# Reshaping a minibinder against dTDP-4-dehydrorhamnose reductase

Our target was dTDP-4-dehydrorhamnose reductase from Bacillota: MSKILITGSDGMLGTDLIKHCHDLGYETLALNRKKLDITDRASTKDLIESYKPTFVIHTAALTNVDFCEQNDQVAFQVNGCGTENIAYYSNKVNATVVYISSCGLFGDEIRAYSEHDNVQLKTKYAKSKYMGEQKAIQWCDRYFVVRPGWLFGGNINHKKNFVYNRYLESLNNSSISSAVDKFGCPTYTKHLSTKITDLLNTDYYGTYHITNQGFCSRYDYVKTIIDNMGIKTEVKQVDSKYFIRNAPVPDSEILNNNNLSSKSLGLLPSWESALEEYIRLLKSQI

We began with this 84-residue minibinder: GITFNLEITPATLDGGIGDAIEYLDDYEDVFEDYADKHPEISEELVEAMEAALEAHQEALRSAKASLEELQALRDTVADLHKKL

This is the structural model for those sequences.
């Protein structure tokens, strides 16, 4: 039986990966920060060498772009050096590594970016995640670098549950504001976890953009959430400059999924249908 | 030692509350790792910070707190942060 080590096990994607891998019959070792501090090289080495995973799915990261901008030393330690520890020792036991990167690597031109487009690393977060990509590629014979879009999913206890947080905001305020000039691809963690596990048994190593299909502004995304929840709160259109941000977030985080297409690995459904599916599930929990 | 910052501004209330929630989630993770590596920090200070972070996070997530309440909660965390 193939053994899968999953970091970031408490997160939205980690939770979905654990469930999906169990449904497929994999043995899993699920690690949150309490169980493994990835910046501790000795602990990472000992754990990976003792478990001897077939696959490592590395999702653990600092993910708030503004936090990373204000705290770049720790962002590089966790996202860069921590990823290097995982990559290096995973390769020592001949594991295949999946590294979860980011959609925020490109720039301000409003267009979709392919896996082969040049990065423009505008934020400290992007720089730290890209360093992780470079470490996975440097140390791993067998790797998948996965760049998702704007992740959504999880349960109501996940602090980073964008959808649930927007729902609470709309219930308790007469209006909420959202930017019309920042674009991306909402990506459902359940769908993403399925595609990641599809890749595990292929030898199509490399870099993959994996998003639900289509794109939207932040405003369209929030408006769709509120409409699907059946709430009548006004969603106000604002320019992104309305929000004071620490980080120079790129205007476009739109990804095409060129490598999935070119290798006939299948595309995920539209972001709209994925969001409808998730909100139906979320409504049953609240 | 390692420095880490708390940067939650009052302007986050108008539709920026989501980013503040996510920021504080990362801050909490880093604080917990820092406290684990620095046993010289008193248990009382660690517990006070954990309680202050939980209160601030709950106020943000509920989306019911006034700007003044959020500023007071942020200031409590900032004061404790200065003692690290």
């Amino acid at each position: 039986m193939s053994k899968i080590l999953i970091t970031g096990s408490d997160g939205m994607l980690g939770t979905d990966l654990i469930k999906h891998c169990h449904d497929l019959g994999y043995e899993t070792l699920a690690l949150n920060r309490k169980k493994l501090d990835i910046t501790d090289r000795a602990s990472t080495k000992d754990l990976i060498e003792s478990y001897k995973p077939t696959f490592v799915i590395h999702t653990a990261a600092l993910t708030n772009v503004d936090f990373c901008e204000q705290n770049d030393q720790v962002a590089f330690q966790v996202n860069g050096c921590g990823t290097e520890n995982i990559a290096y020792y995973s390769n020592k036991v001949n594991a295949t590594v999946v590294y979860i990167s980011s959609c925020g690597l490109f720039g301000d031109e409003i267009r979709a970016y392919s896996e082969h487009d040049n990065v423009q690393l505008k934020t400290k977060y992007a720089k730290s995640k890209y360093m992780g990509e470079q470490k996975a590629i440097q140390w791993c014979d067998r790797y998948f670098v996965v760049r998702p879009g704007w992740l959504f999913g999880g349960n109501i206890n996940h602090k980073k549950n964008f959808v649930y947080n927007r729902y609470l905001e709309s219930l308790n305020n007469s209006s909420i504001s959202s930017a019309v000039d920042k674009f991306g691809c909402p990506t459902y963690t359940k769908h993403l976890s399925t595609k990641i596990t599809d890749l595990l048994n292929t030898d199509y190593y490399g870099t993959y953009h994996i998003t639900n299909q289509g794109f939207c502004s932040r405003y369209d995304y929030v408006k769709t959430i509120i409409d699907n929840m059946g709430i009548k709160t006004e969603v106000k259109q604002v320019d992104s400059k309305y929000f004071i941000r620490n980080a120079p977030v790129p205007d476009s985080e739109i990804l095409n999924n060129n490598n999935l297409s070119s290798k006939s690995l299948g595309l995920l459904p539209s972001w709209e249908s994925a969001l409808e599916e998730y909100i139906r599930l979320l409504k049953s929990q609240i | 030692g390692i420095t880490f910052n708390l940067e939650i501004t009052p302007a986050t209330l108008d539709g920026g509350i989501g980013d503040a929630i996510e920021y504080l989630d990362d801050y909490e993770d880093v604080f917990e790792d820092y406290a684990d590596k620095h046993p010289e920090i008193s248990e009382e200070l660690v517990e006070a910070m954990e309680a202050a972070l939980e209160a601030h996070q709950e106020a943000l997530r509920s989306a019911k707190a006034s700007l003044e309440e959020l500023q007071a909660l942020r200031d409590t965390v900032a004061d404790l942060h200065k003692k690290l």

The binder's first helix lay across a hydrophobic patch formed by target Leu62, Phe67 and Val74, flanked by Arg33, Lys159 and Lys160. Its opening loop reached target Gln70 and Tyr242, and its second helix ended beside target Asn172.

All the structures and binding effects here were predicted by computer, with none measured at the bench. Each round altered the best design so far, which I'll call the reference. Substituted residues are always the binder's, and their partners the target's.

## The first helix and its flanking loops

Round one combined T3I, I21M and A63L. Thr3 had grazed Asn71, Ile21 had rested against Lys159 and Asn165, and Ala63 against Glu169. The predicted effect on binding was strongly negative. No reliable pose emerged, so the contacts offered no explanation.

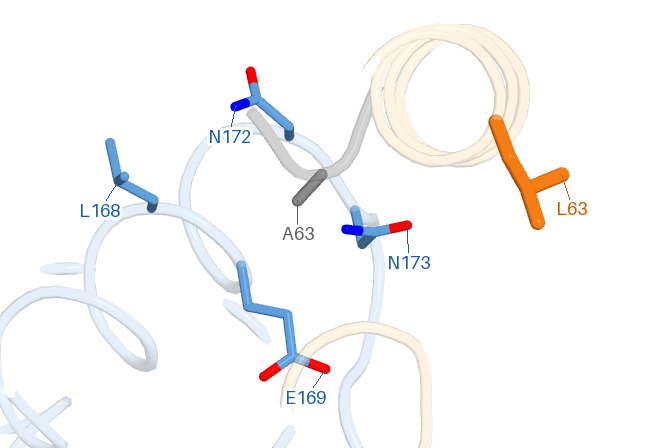
A63L overlaid on the earlier pose near target Glu169 and Asn172, with old side chains gray, new ones orange and target residues blue throughout the close-ups. Each close-up shows one of several predicted models, with close polar atoms joined by dashes; the description keeps to bonds found in a majority of the models.

Round two paired I2E with E32I. Ile2 had brushed Gln73 and Gln77, while Glu32 had formed a salt bridge with Arg33. The binder bearing both was predicted to stick about as well as the reference, which stayed. Neither new residue held a contact, suggesting that this bridge was dispensable, perhaps because binder Asp29 and Asp33 also served Arg33.

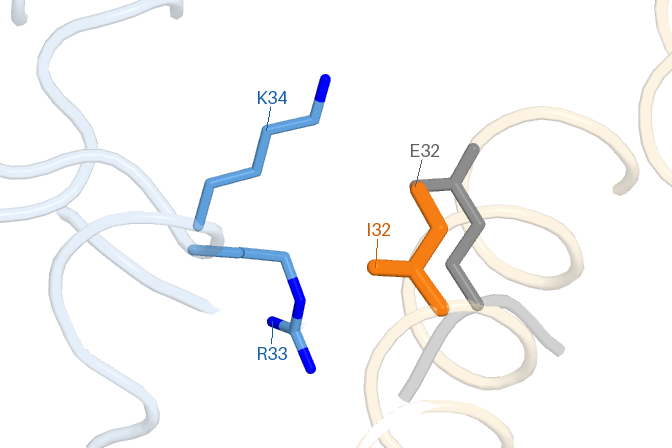
E32I beside target Arg33 and Lys34.

Next came D14L, I21S and V30M. Asp14 had hydrogen-bonded to Tyr242, Ile21 had met Lys159 and Asn165, and Val30 had occupied the hydrophobic patch. One would expect this variant to bind far more weakly. Without a dependable pose, I couldn't separate the three substitutions.

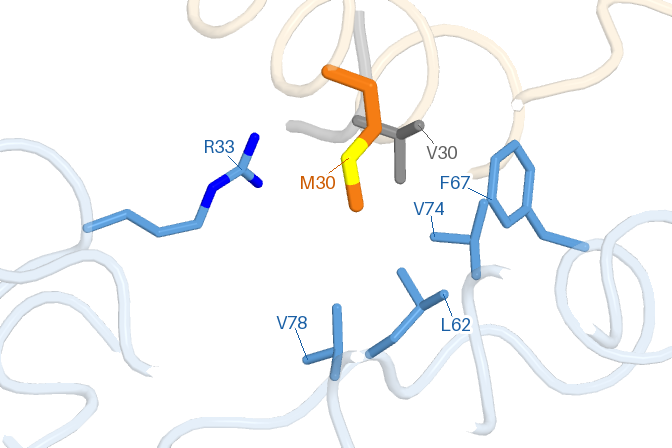
V30M near target Leu62, Phe67 and Val74.

Round four brought E7K, D25F and E32Q. Glu7 had leaned on Gln70, while Asp25 and Glu32 had paired with Lys160 and Arg33, respectively. The computed effect was strongly negative. Lys7 gained a backbone hydrogen bond to Gln70 and Phe25 still lay against the lysines, but both salt bridges vanished. Stripping negative charge from a binder facing basic residues plausibly hurt.

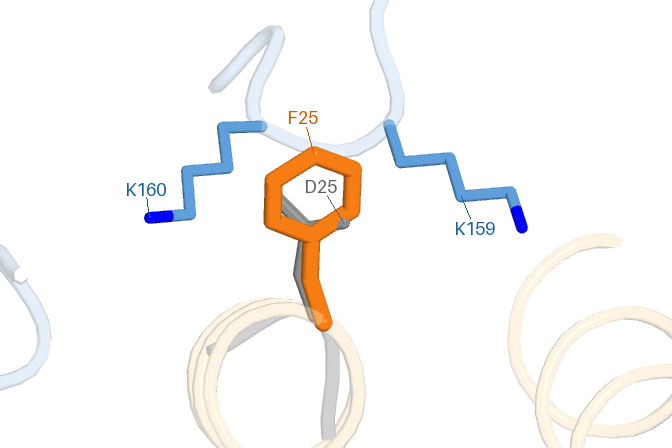
D25F beside target Lys159 and Lys160.

Round five tried F4N and Y23F. Phe4 had skimmed Asn71, and Tyr23 had covered Asn64, Asp66 and Phe67. This binder was predicted to stick worse than the reference. Asn4 made no lasting contact, and Phe23 exchanged Asn64 for Gln70. Tyrosine's hydroxyl may have suited those polar surroundings, though F4N could also have been responsible.

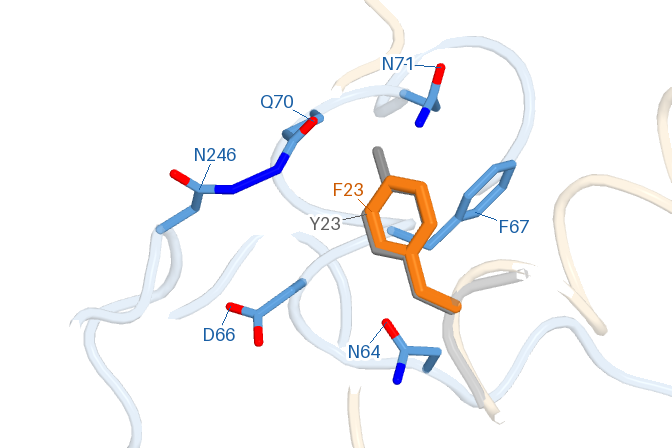
Y23F among target Asn64, Asp66, Phe67 and Gln70.

Round six combined I2H, I21E and D33E, replacing Ile2's glancing contacts, Ile21's packing on Lys159 and Asn165, and Asp33's bridge to Arg33. One would expect much weaker binding. No trustworthy pose remained to explain it, although Ile21 had again been replaced.

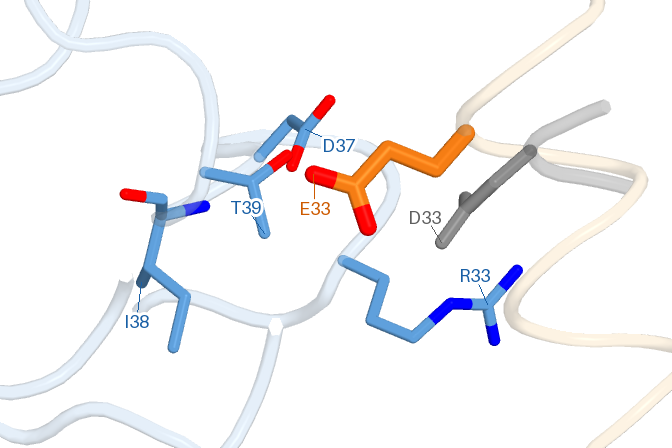
D33E overlaid on the earlier pose near target Arg33 and Asp37.

## The second helix

Round seven made Q57M and S62G. Gln57 had touched Lys159, and Ser62's backbone had hydrogen-bonded to Asn172. The predicted effect was positive, and this pair entered the reference. Both contacts persisted. Elsewhere, binder Thr3's backbone bonded to Asn71, Asn5's switched from Asn71 to Gln70, and Asp14 reached Ser177. Methionine might have suited lysine's hydrocarbon stem, or glycine eased the helix's end, but neither was tested alone.

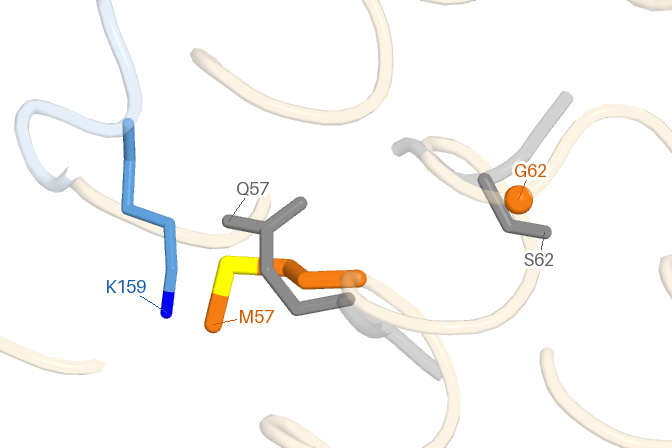
S62G and Q57M, with target Lys159.

## The opening loop and the Phe67 patch

Round eight introduced T3F, I21L and K82D. Thr3 had engaged Gln70 and Asn71, Ile21 had packed against Lys159, and Lys82 had no steady partner. The resulting binder was predicted to stick far worse. Phe3 disengaged, Leu21 scarcely reached Lys159, and binder Asp14 lost its hydrogen bonds to Ser177 and Tyr242. Side-chain shape may have mattered, since even isoleucine's isomer made poorer contact.

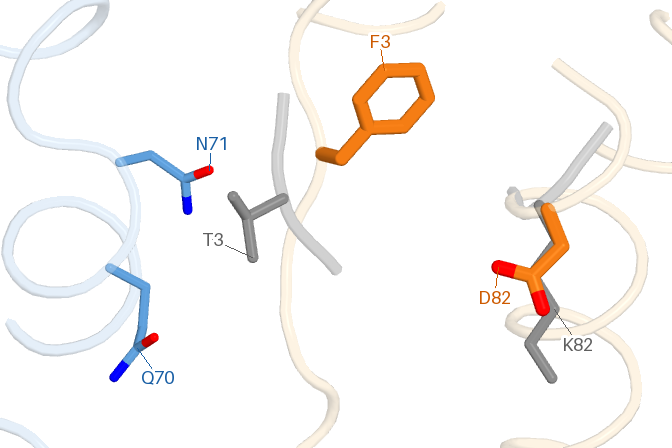
T3F and K82D, with target Gln70 and Asn71.

Round nine paired N5H with A63G. Asn5's backbone had bonded to Gln70, and Ala63 now rested on Asn172. One would expect roughly equal binding, so the reference stood. His5 kept the backbone bond, while Gly63 hardly touched Asn172. Binder Asp14 traded its hydrogen bonds for a salt bridge with Arg245, perhaps an even exchange.

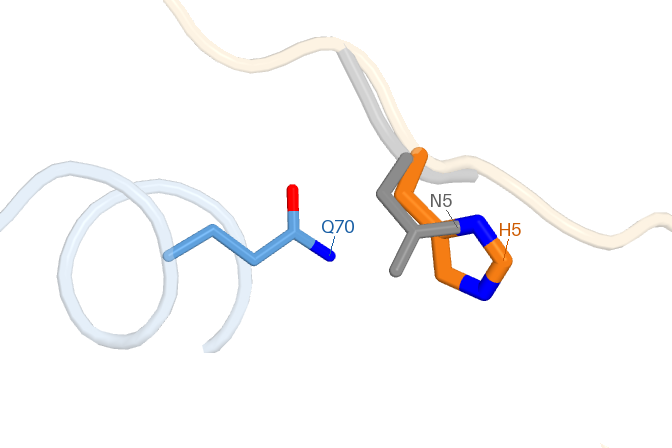
N5H beside target Gln70.

Round ten combined N5L, Y23I and Y27G. Asn5 had bonded to Gln70, as had Tyr23 by now, and both tyrosines had pressed against Phe67. The modelled effect was strongly negative. Leu5 let go, and Ile23 and Gly27 only grazed Phe67. Removing both rings probably left that hydrophobic surface poorly covered.

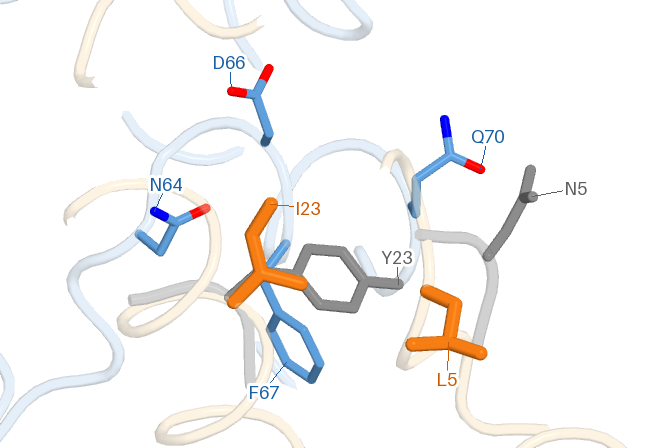
Y23I and N5L, with target Asn64, Asp66, Phe67 and Gln70.

Then came Y23S, E32Y and D33W. Tyr23 had spanned Asn64, Asp66, Phe67 and Gln70, while both acids had paired with Arg33. This binder was predicted to stick worse than the reference. The pose shifted, and Ser23 and Tyr32 made only faint contact. Trp33 found Thr39 and Val74, apparently too little to offset the lost ring and salt bridges.

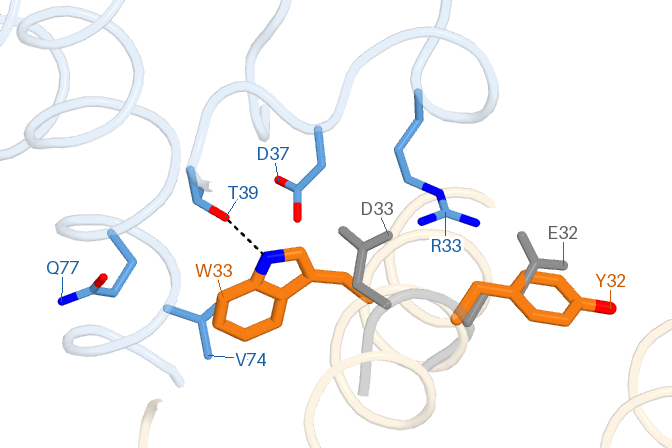
D33W and E32Y near target Arg33, Thr39 and Val74.

## Around Glu169 and Tyr242

Round twelve joined N5H, I17R and A63G. Asn5's backbone had bonded to Gln70, Ile17 had met Glu169 through packing and a backbone hydrogen bond, and Ala63 had touched Asn172. One would expect tighter binding, and all three passed into the reference. His5 and Gly63 behaved much as in round nine, while Arg17 kept isoleucine's contacts and added a salt bridge to Glu169. Because I17R alone distinguished those rounds, I credited the arginine, probably through this charge pairing.

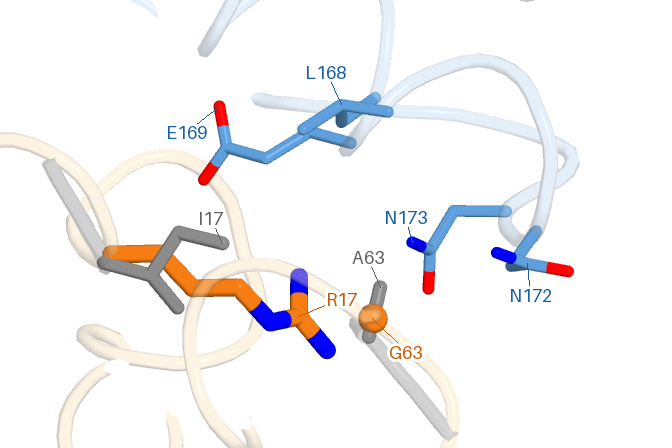
I17R and A63G near target Glu169, Asn172 and Asn173.

Round thirteen tried A11G and L13S. Ala11 had nestled against Tyr242 and Phe243, and Leu13 had brushed Asn173. The predicted effect was negative. Gly11 barely met the rings, Ser13 lost contact, and binder Asp14 loosened from Ile176 and Ser177. Less hydrophobic bulk and a floppier loop were plausible causes.

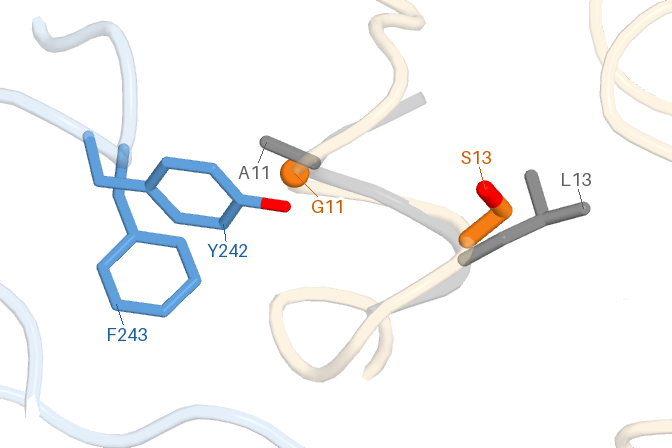
L13S and A11G, with target Tyr242 and Phe243.

## Around Gln70 and Asn71

Round fourteen made I2T, T3S and G62D. Ile2 had skimmed Asn71, Thr3 had held Gln70 and Asn71, and Gly62's backbone had bonded to Asn172. The binder bearing these was predicted to stick worse. Asp62 preserved its bond, but Thr2 detached and Ser3 kept only slight contacts. Threonine's methyl group at position 3 may have helped seat the loop.

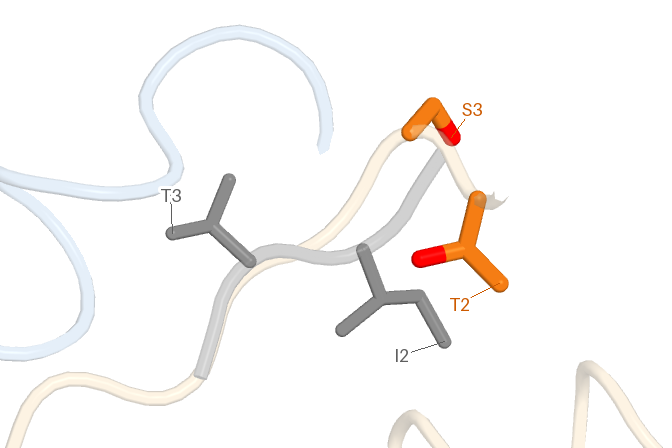
T3S and I2T, with the old binder overlaid on the new pose and no target residue near enough to draw.

Round fifteen paired I21Q with Y23H. Ile21 had packed on Lys159, and Tyr23 had covered Asp66 and Phe67 while hydrogen-bonding to Gln70. One would expect far weaker binding. Gln21 scarcely touched Lys159, and His23 retained only Phe67. The smaller ring apparently could not span tyrosine's site.

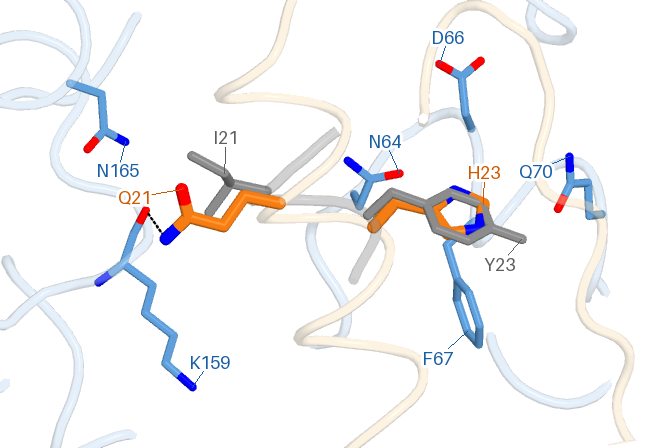
Y23H and I21Q, with target Asp66, Phe67, Gln70 and Lys159.

## The whole interface

The best design came from round twelve and carried N5H, I17R, Q57M, S62G and A63G. It had a confidently modelled interface and was predicted to bind far better than the starting design.

Its sequence was: GITFHLEITPATLDGGRGDAIEYLDDYEDVFEDYADKHPEISEELVEAMEAALEAHMEALRGGKASLEELQALRDTVADLHKKL

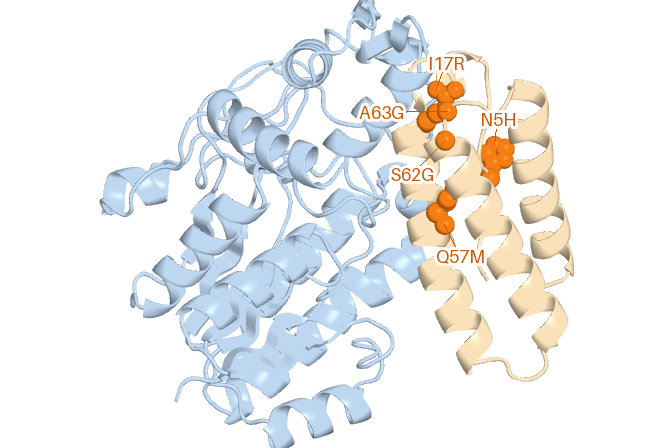
The final complex, with the target pale blue, the binder pale orange and the substituted side chains as orange spheres.

So what did this target want? The predictions favored binder Tyr23, Tyr27 and Val30 over target Phe67, Ile21 against target Lys159, and a positive Arg17 opposite target Glu169. Acidic side chains suited the basic flanks, with binder Asp26 pairing with target Lys160, and Asp29 and Asp33 with target Arg33. Binder Arg61 hydrogen-bonded to target Asn165 and nearby backbone, although it was never varied. In the opening loop, the favored design kept Thr3, a small hydrophobic Ala11 and a hydrogen-bonding Asp14.

The predictions argued against removing several acids together or trimming that loop's side chains. Above all, every variant replacing binder Ile21 or Tyr23 fared worse, though always alongside other substitutions, so I would leave those two in place.